Minibinder substitutions against a Succinivibrio DUF2442 protein

The target is a DUF2442 domain-containing protein from Succinivibrio sp.

Target sequence, possibly a single domain: MLNFHIIKATYLSDYSVRFLFADKTLKDFDFRPYLNLIFFKELKEINLFKNFNLKNNTITWCNGEIDFAPDTIYEQGVIVK

Starting binder and initial template: SLHLNLGENPEEVVRKLADKVKEKYPDIPREELEKAALDVLLRLKADPSRREEFEKILEMVEKGVYSPRMKEKMLLYYDIYQEIEEAEEEQQ

This is the structural model for those sequences.
Amino acid sequence: MLNFHIIKATYLSDYSVRFLFADKTLKDFDFRPYLNLIFFKELKEINLFKNFNLKNNTITWCNGEIDFAPDTIYEQGVIVK
Amino acid sequence: SLHLNLGENPEEVVRKLADKVKEKYPDIPREELEKAALDVLLRLKADPSRREEFEKILEMVEKGVYSPRMKEKMLLYYDIYQEIEEAEEEQQ
Repeated sequence: MLNFHIIKATYLSDYSVRFLFADKTLKDFDFRPYLNLIFFKELKEINLFKNFNLKNNTITWCNGEIDFAPDTIYEQGVIVK
Repeated sequence: SLHLNLGENPEEVVRKLADKVKEKYPDIPREELEKAALDVLLRLKADPSRREEFEKILEMVEKGVYSPRMKEKMLLYYDIYQEIEEAEEEQQ
């Protein structure tokens, strides 16, 4: 099965991002549960959190030092109708 | 024997930590192992409560939070953290 490919990520509010996947699925994902993990704790600084890029088919922060599994975003994200 | 004294020369501590994990991570250049070791040391010294962050690494790896690249980095960080904790217990 093809890995889930994120083609667009849009900041919503707080620590939530909207993701468009290559299969046209649209998911909203809340990163707050992960902000106490090593590396992700840095993203409590909202300007750092908002300054993300897409690399290697997923969301990344801090010049690629922090990323998140796109499978988990796809599987656990809230579907947008 | 490879005795780690956390209160001594930081460069030597970093080198010994890298030595201790090199066998598990043969594909990671020594320079990167040393950078990771230094980073773990600095994070723990800056805020000892960060031990909770390291203690959660294995759970989050199992939950599939990390990309494959990030997973390897997190496991390396956990292994380094464990070596530091063992050394601290020996220094009591």

Every structure and binding outcome here is a prediction, and nothing has been measured.

Predicted affinity after M60L and M70P in the binder is greatly reduced. In the template, M60 in helix 3 touches target L37, and M70 in helix 4 lies against target F39, F40 and I66. The mutant cannot be placed reliably. Proline may distort the helix as well as shrink the hydrophobic contact, though M60L could contribute.

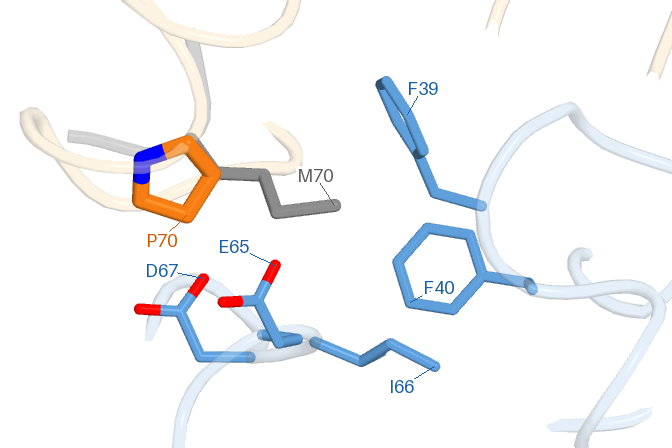
M70P near target F39, F40 and I66, with the old side chain gray, the new one orange and target residues blue. The close-ups each come from a single predicted structure, whose polar contacts are dashed; the text goes by what most predictions agree on, which may be fewer bonds.

S67M with K73S is expected to lower affinity. Binder S67, in the loop between helices 3 and 4, hydrogen bonds to target D67, while K73 in helix 4 touches target F39 and forms a salt bridge with E65. Methionine lacks the hydroxyl and serine the charge, which may explain why no dependable binding mode emerges.

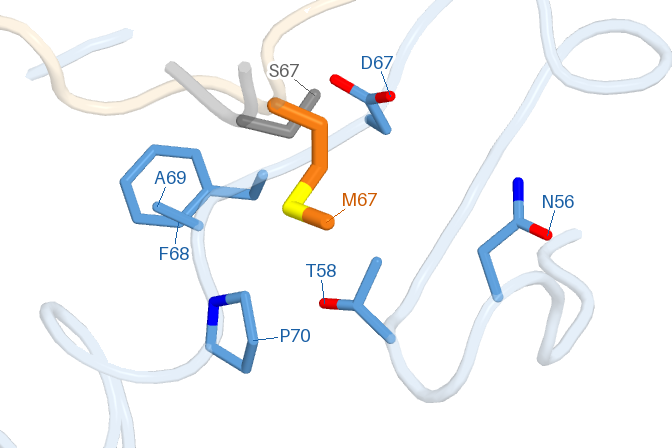
S67M near target D67, F68 and A69.

Relative to the template, K63S with M74K is predicted to bind much worse. Binder K63 in helix 3 only grazes target T72, whereas M74 in helix 4 rests against target I38 and F39. The mutant's position is uncertain, and a charge facing those hydrophobic residues is the likelier cause.

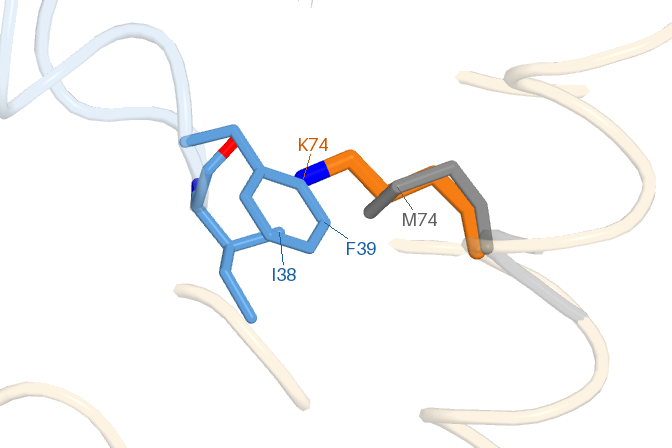
M74K near target I38 and F39, with the mutant laid onto the template's pose.

Modelled affinity after E53N and E85A falls sharply, and the complex is poorly defined. Binder E53 in helix 3 contacts target I38 and pairs with K41, a salt bridge that neutral asparagine cannot make. E85 in helix 4 has no consistent target contact, so suspicion falls mainly on E53N.

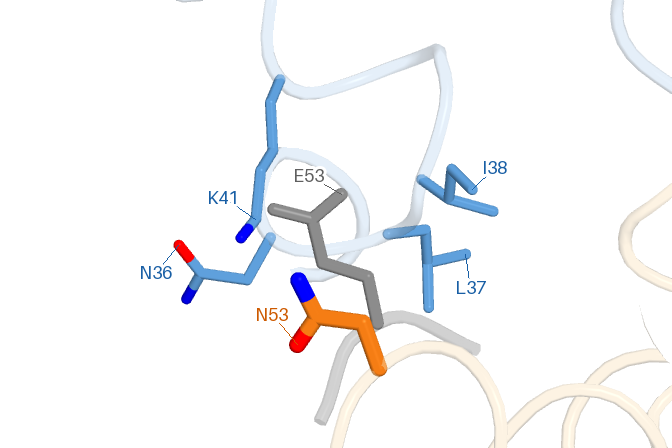
E53N near target I38 and K41.

R43Y with Y66S is expected to weaken binding. Binder R43 in helix 2 lies along target I38 and F39 and pairs with E42; tyrosine keeps I38 and hydrogen bonds to the target's N36 backbone. In the loop, S66 trades the ring's contact with target F40 for a hydrogen bond to D67. The binder shifts, and its E53 loses its salt bridge to target K41. The new polar contacts apparently do not repay the losses.

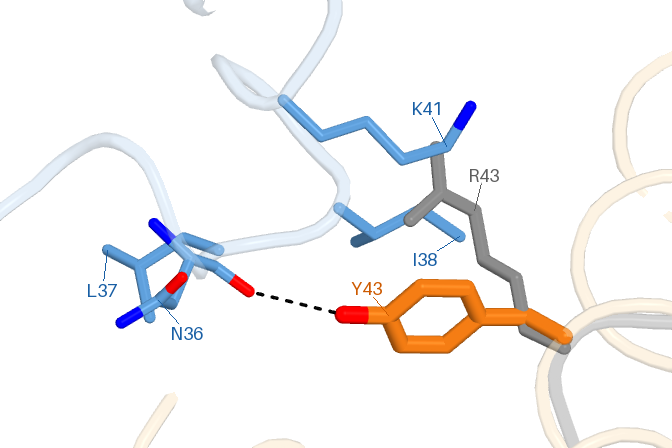
R43Y near target N36, L37 and I38, with the old binder laid onto the new pose.

Compared with the template, V65I with M74F is predicted to bind worse. Binder loop residue V65 touches target Y34 and F68 and makes a backbone hydrogen bond with A69; isoleucine keeps all but F68. F74 adds target F40 to I38 and F39, but neighbouring M70 loses target I66. The extra bulk may disturb a close fit.

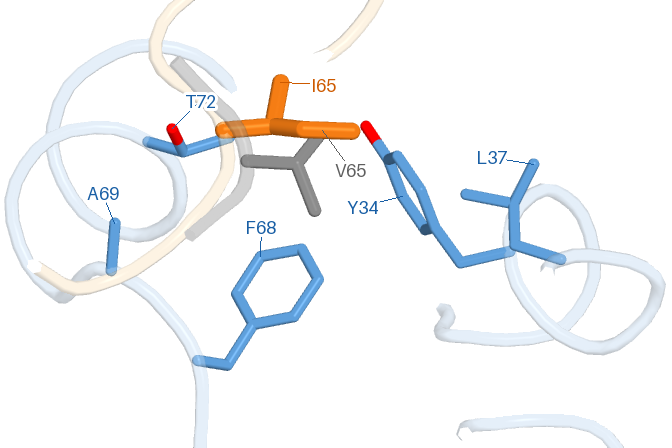
V65I near target Y34, F68 and A69.

Predicted affinity after K56R and K63R is essentially unchanged. In helix 3, binder K56 touches target L37, which R56 only brushes, and position 63 grazes target T72 with either residue. Both substitutions keep the charge at seemingly peripheral sites. The template stays as it is.

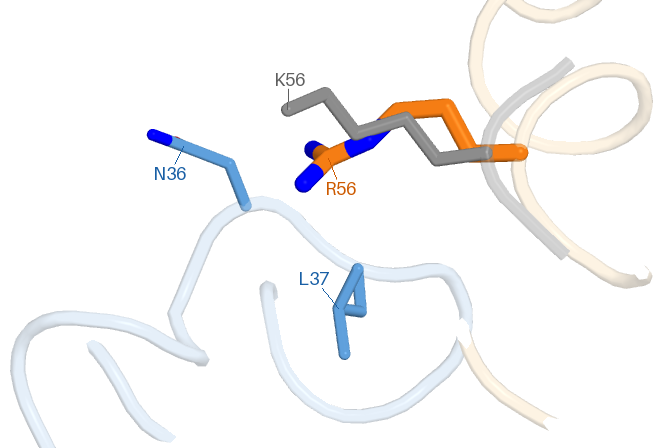
K56R near target N36 and L37.

M70F with Y77K is expected to lower affinity greatly, and the mutant has no reliable placement. A rigid ring replaces the flexible methionine against target F39, F40 and I66, while a charge replaces the helix 4 tyrosine covering target I38 and F39. Either could spoil the hydrophobic fit.

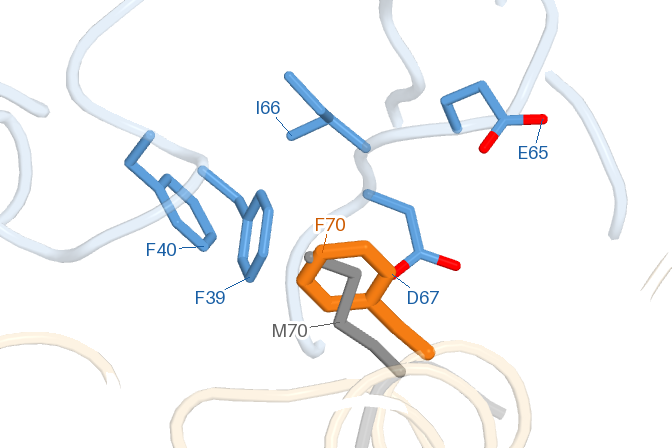
M70F near target F39, F40 and I66.

Against the template, F54L with S67N is predicted to bind less well. Binder F54 in helix 3 contacts target I38, and leucine offers less surface. Asparagine can donate a hydrogen bond, but may not meet target D67 as serine does. The modelled complex is too uncertain to check either idea.

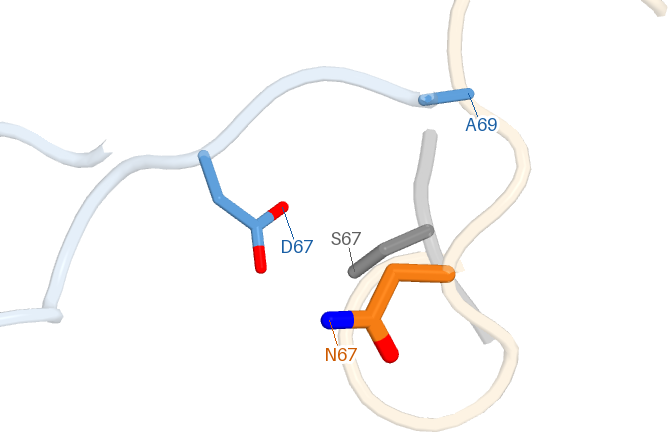
S67N near target D67 and A69, with the mutant laid onto the template's pose.

Computed affinity after R43Q and V65P is reduced. Q43 touches target K41 in place of I38, F39 and E42. P65 keeps target Y34 and F68 and adds T72, but loses the backbone hydrogen bond to A69; proline has no amide hydrogen. Binder G64 also loses its bond to target T72, and E53 its salt bridge. New contacts from binder R50 and I57 evidently do not compensate.

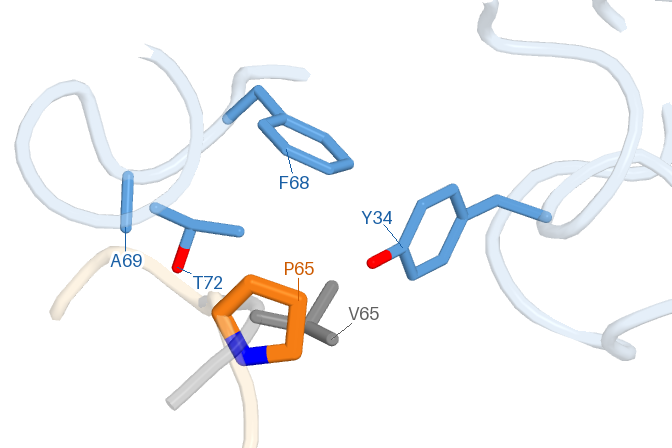
V65P near target Y34, F68, A69 and T72.

M70Y with K73R is expected to weaken binding severely, leaving the binding mode unresolved. Arginine retains the charge that pairs with target E65, so the likelier problem is a bulky, hydroxyl-bearing ring where methionine meets target F39, F40 and I66. The effects are not separated, however.

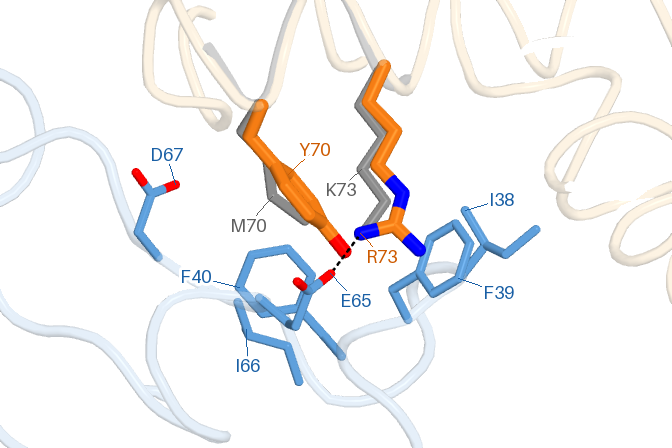
M70Y and K73R near target F39, F40, E65 and I66.

Relative to the template, S67G with M74F is predicted to bind far worse. Glycine removes the hydroxyl that bonds to target D67 and may loosen the loop. F74, facing target I38 and F39, allows a defined complex alongside V65I but does not here, which suggests that losing the serine matters.

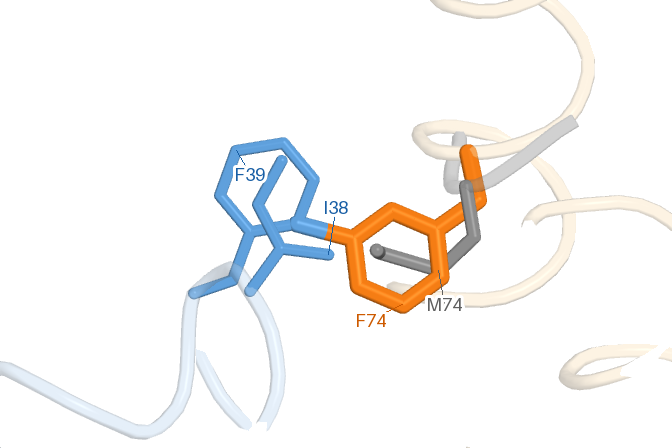
M74F near target I38 and F39.

Predicted affinity after R43Q and M70T is lower, with no trustworthy placement. Glutamine gives up the charge facing target E42, and short, branched threonine probably cannot span target F39, F40 and I66. R43Q allows a defined complex alongside V65P, pointing tentatively to M70T.

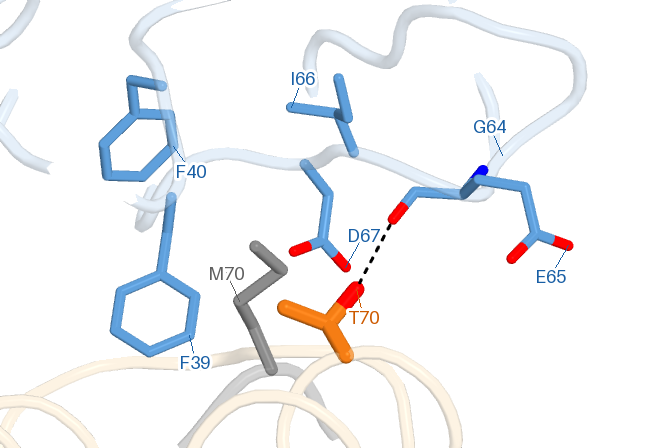
M70T near target F39, F40 and I66.

G64M with V65K is expected to raise affinity. In the binder loop, M64 exchanges glycine's backbone hydrogen bond to target T72 for contact with Y34. K65 gives up valine's contacts for salt bridges with target D71 and E75. Binder Y66 now also reaches target Y34 and L37, and S67 touches A69. The loop seems to match both the aromatic and acidic surfaces, though neither substitution can be credited alone. This mutant becomes the template.

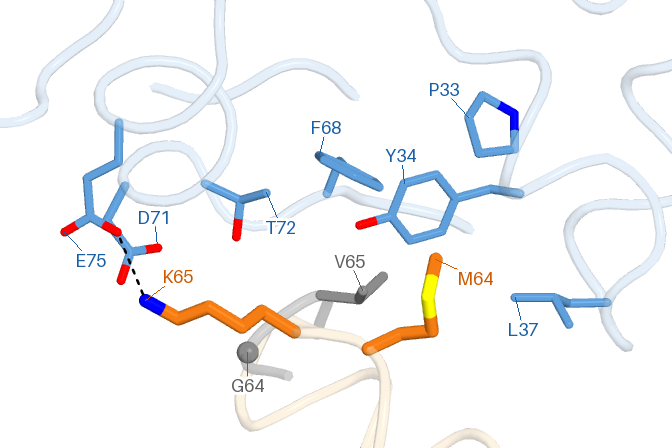
G64M and V65K near target Y34, D71 and E75.

Compared with the new template, I57V with R69T is predicted to bind much worse. Shortening binder I57 in helix 3 leaves it scarcely in reach of target I38. R69 in helix 4 lies along target E65 and hydrogen bonds to the backbone of target G64 and E65, whereas threonine only skims D67. Binder M74 also loses target I38. Both replacements appear too short.

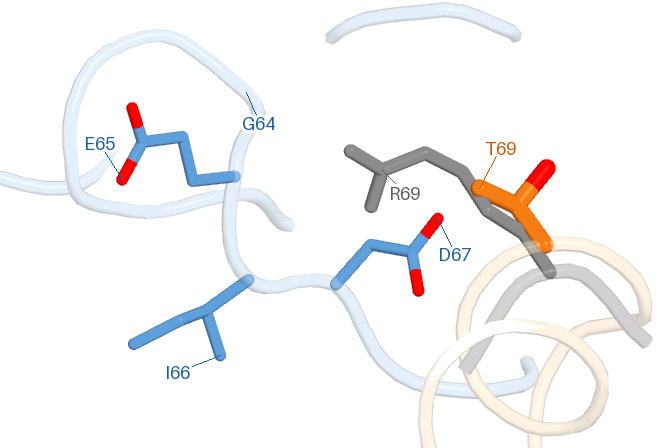
R69T near target G64, E65 and D67.

Modelled affinity after R43M and K73L is greatly reduced. Binder position 43 moves from target F39 to I38. L73 keeps target F39 but loses lysine's salt bridge and hydrogen bond to E65. The binder shifts, breaking the pairings of its E53 with target K41 and its K65 with target E75. The combined loss of polar contacts is a plausible cause.

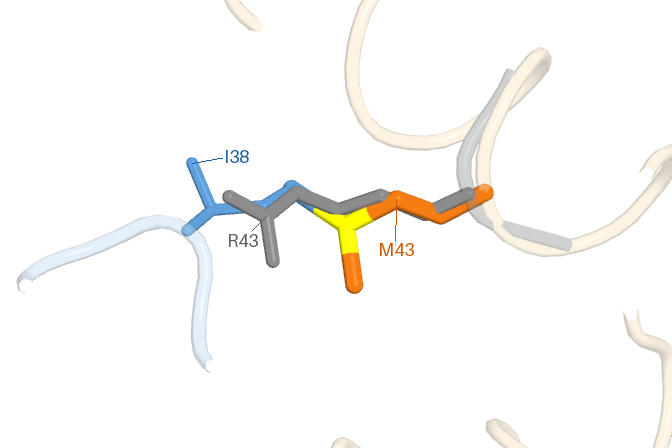
R43M near target I38, with the old binder laid onto the new pose.

Y66K with R69W is expected to lower affinity sharply, and the complex is no longer well defined. Lysine puts a charge where the binder's tyrosine meets target Y34, L37 and F40. Tryptophan is unlikely to reproduce arginine's hydrogen bonds to the backbone of target G64 and E65.

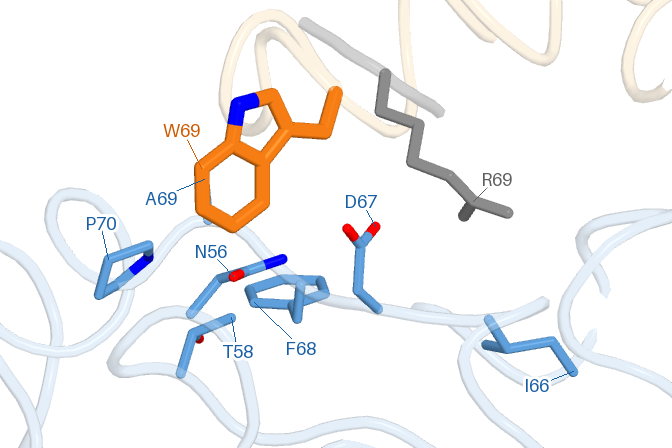
R69W near target I66, D67 and F68.

Relative to the template, R43H with Y66F is predicted to bind far better. H43 contacts target I38 instead of F39. F66 keeps target F40 and exchanges Y34 and L37 for F68 and A69, perhaps settling more easily among nonpolar residues without a hydroxyl. The binder shifts, so that its D39 touches target I38 and takes over the K41 salt bridge from E53, which gains target L37. The gain belongs to the pair, and this mutant becomes the template.

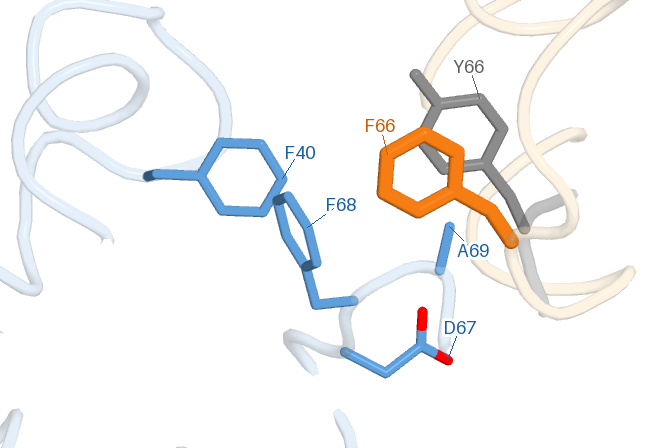
Y66F near target F40, F68 and A69, with the old binder laid onto the new pose.

The best design carries R43H, G64M, V65K and Y66F. It is predicted to bind far better than the starting binder, with a confidently modelled interface.

Final sequence: SLHLNLGENPEEVVRKLADKVKEKYPDIPREELEKAALDVLLHLKADPSRREEFEKILEMVEKMKFSPRMKEKMLLYYDIYQEIEEAEEEQQ

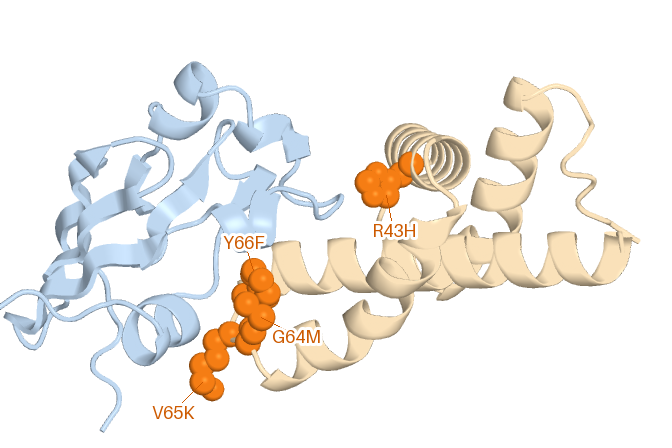
The final complex, with the target pale blue, the binder pale orange and side chains that differ from the start as orange spheres.

The predictions favor hydrophobic cover for target L37, I38, F39 and F40, supplied by binder F54, I57, M60, M70, M74 and Y77, with H43 also against I38. In the loop, they favor methionine at 64 against target Y34, F68, A69 and T72, lysine at 65 beside target D71, phenylalanine at 66 against target F40, F68 and A69, and serine at 67 bonding to target D67. An acidic partner for target K41 also seems useful, whether binder E53 or, in the final pose, D39.

The predictions disfavor charges at binder positions 66, 74 and 77, and every tested replacement of M70, M74 or S67. Mutants replacing R69 or K73 are also predicted to fare worse, although neither residue holds a steady contact in the final complex. Because all substitutions come in pairs, these preferences for individual positions remain inferences.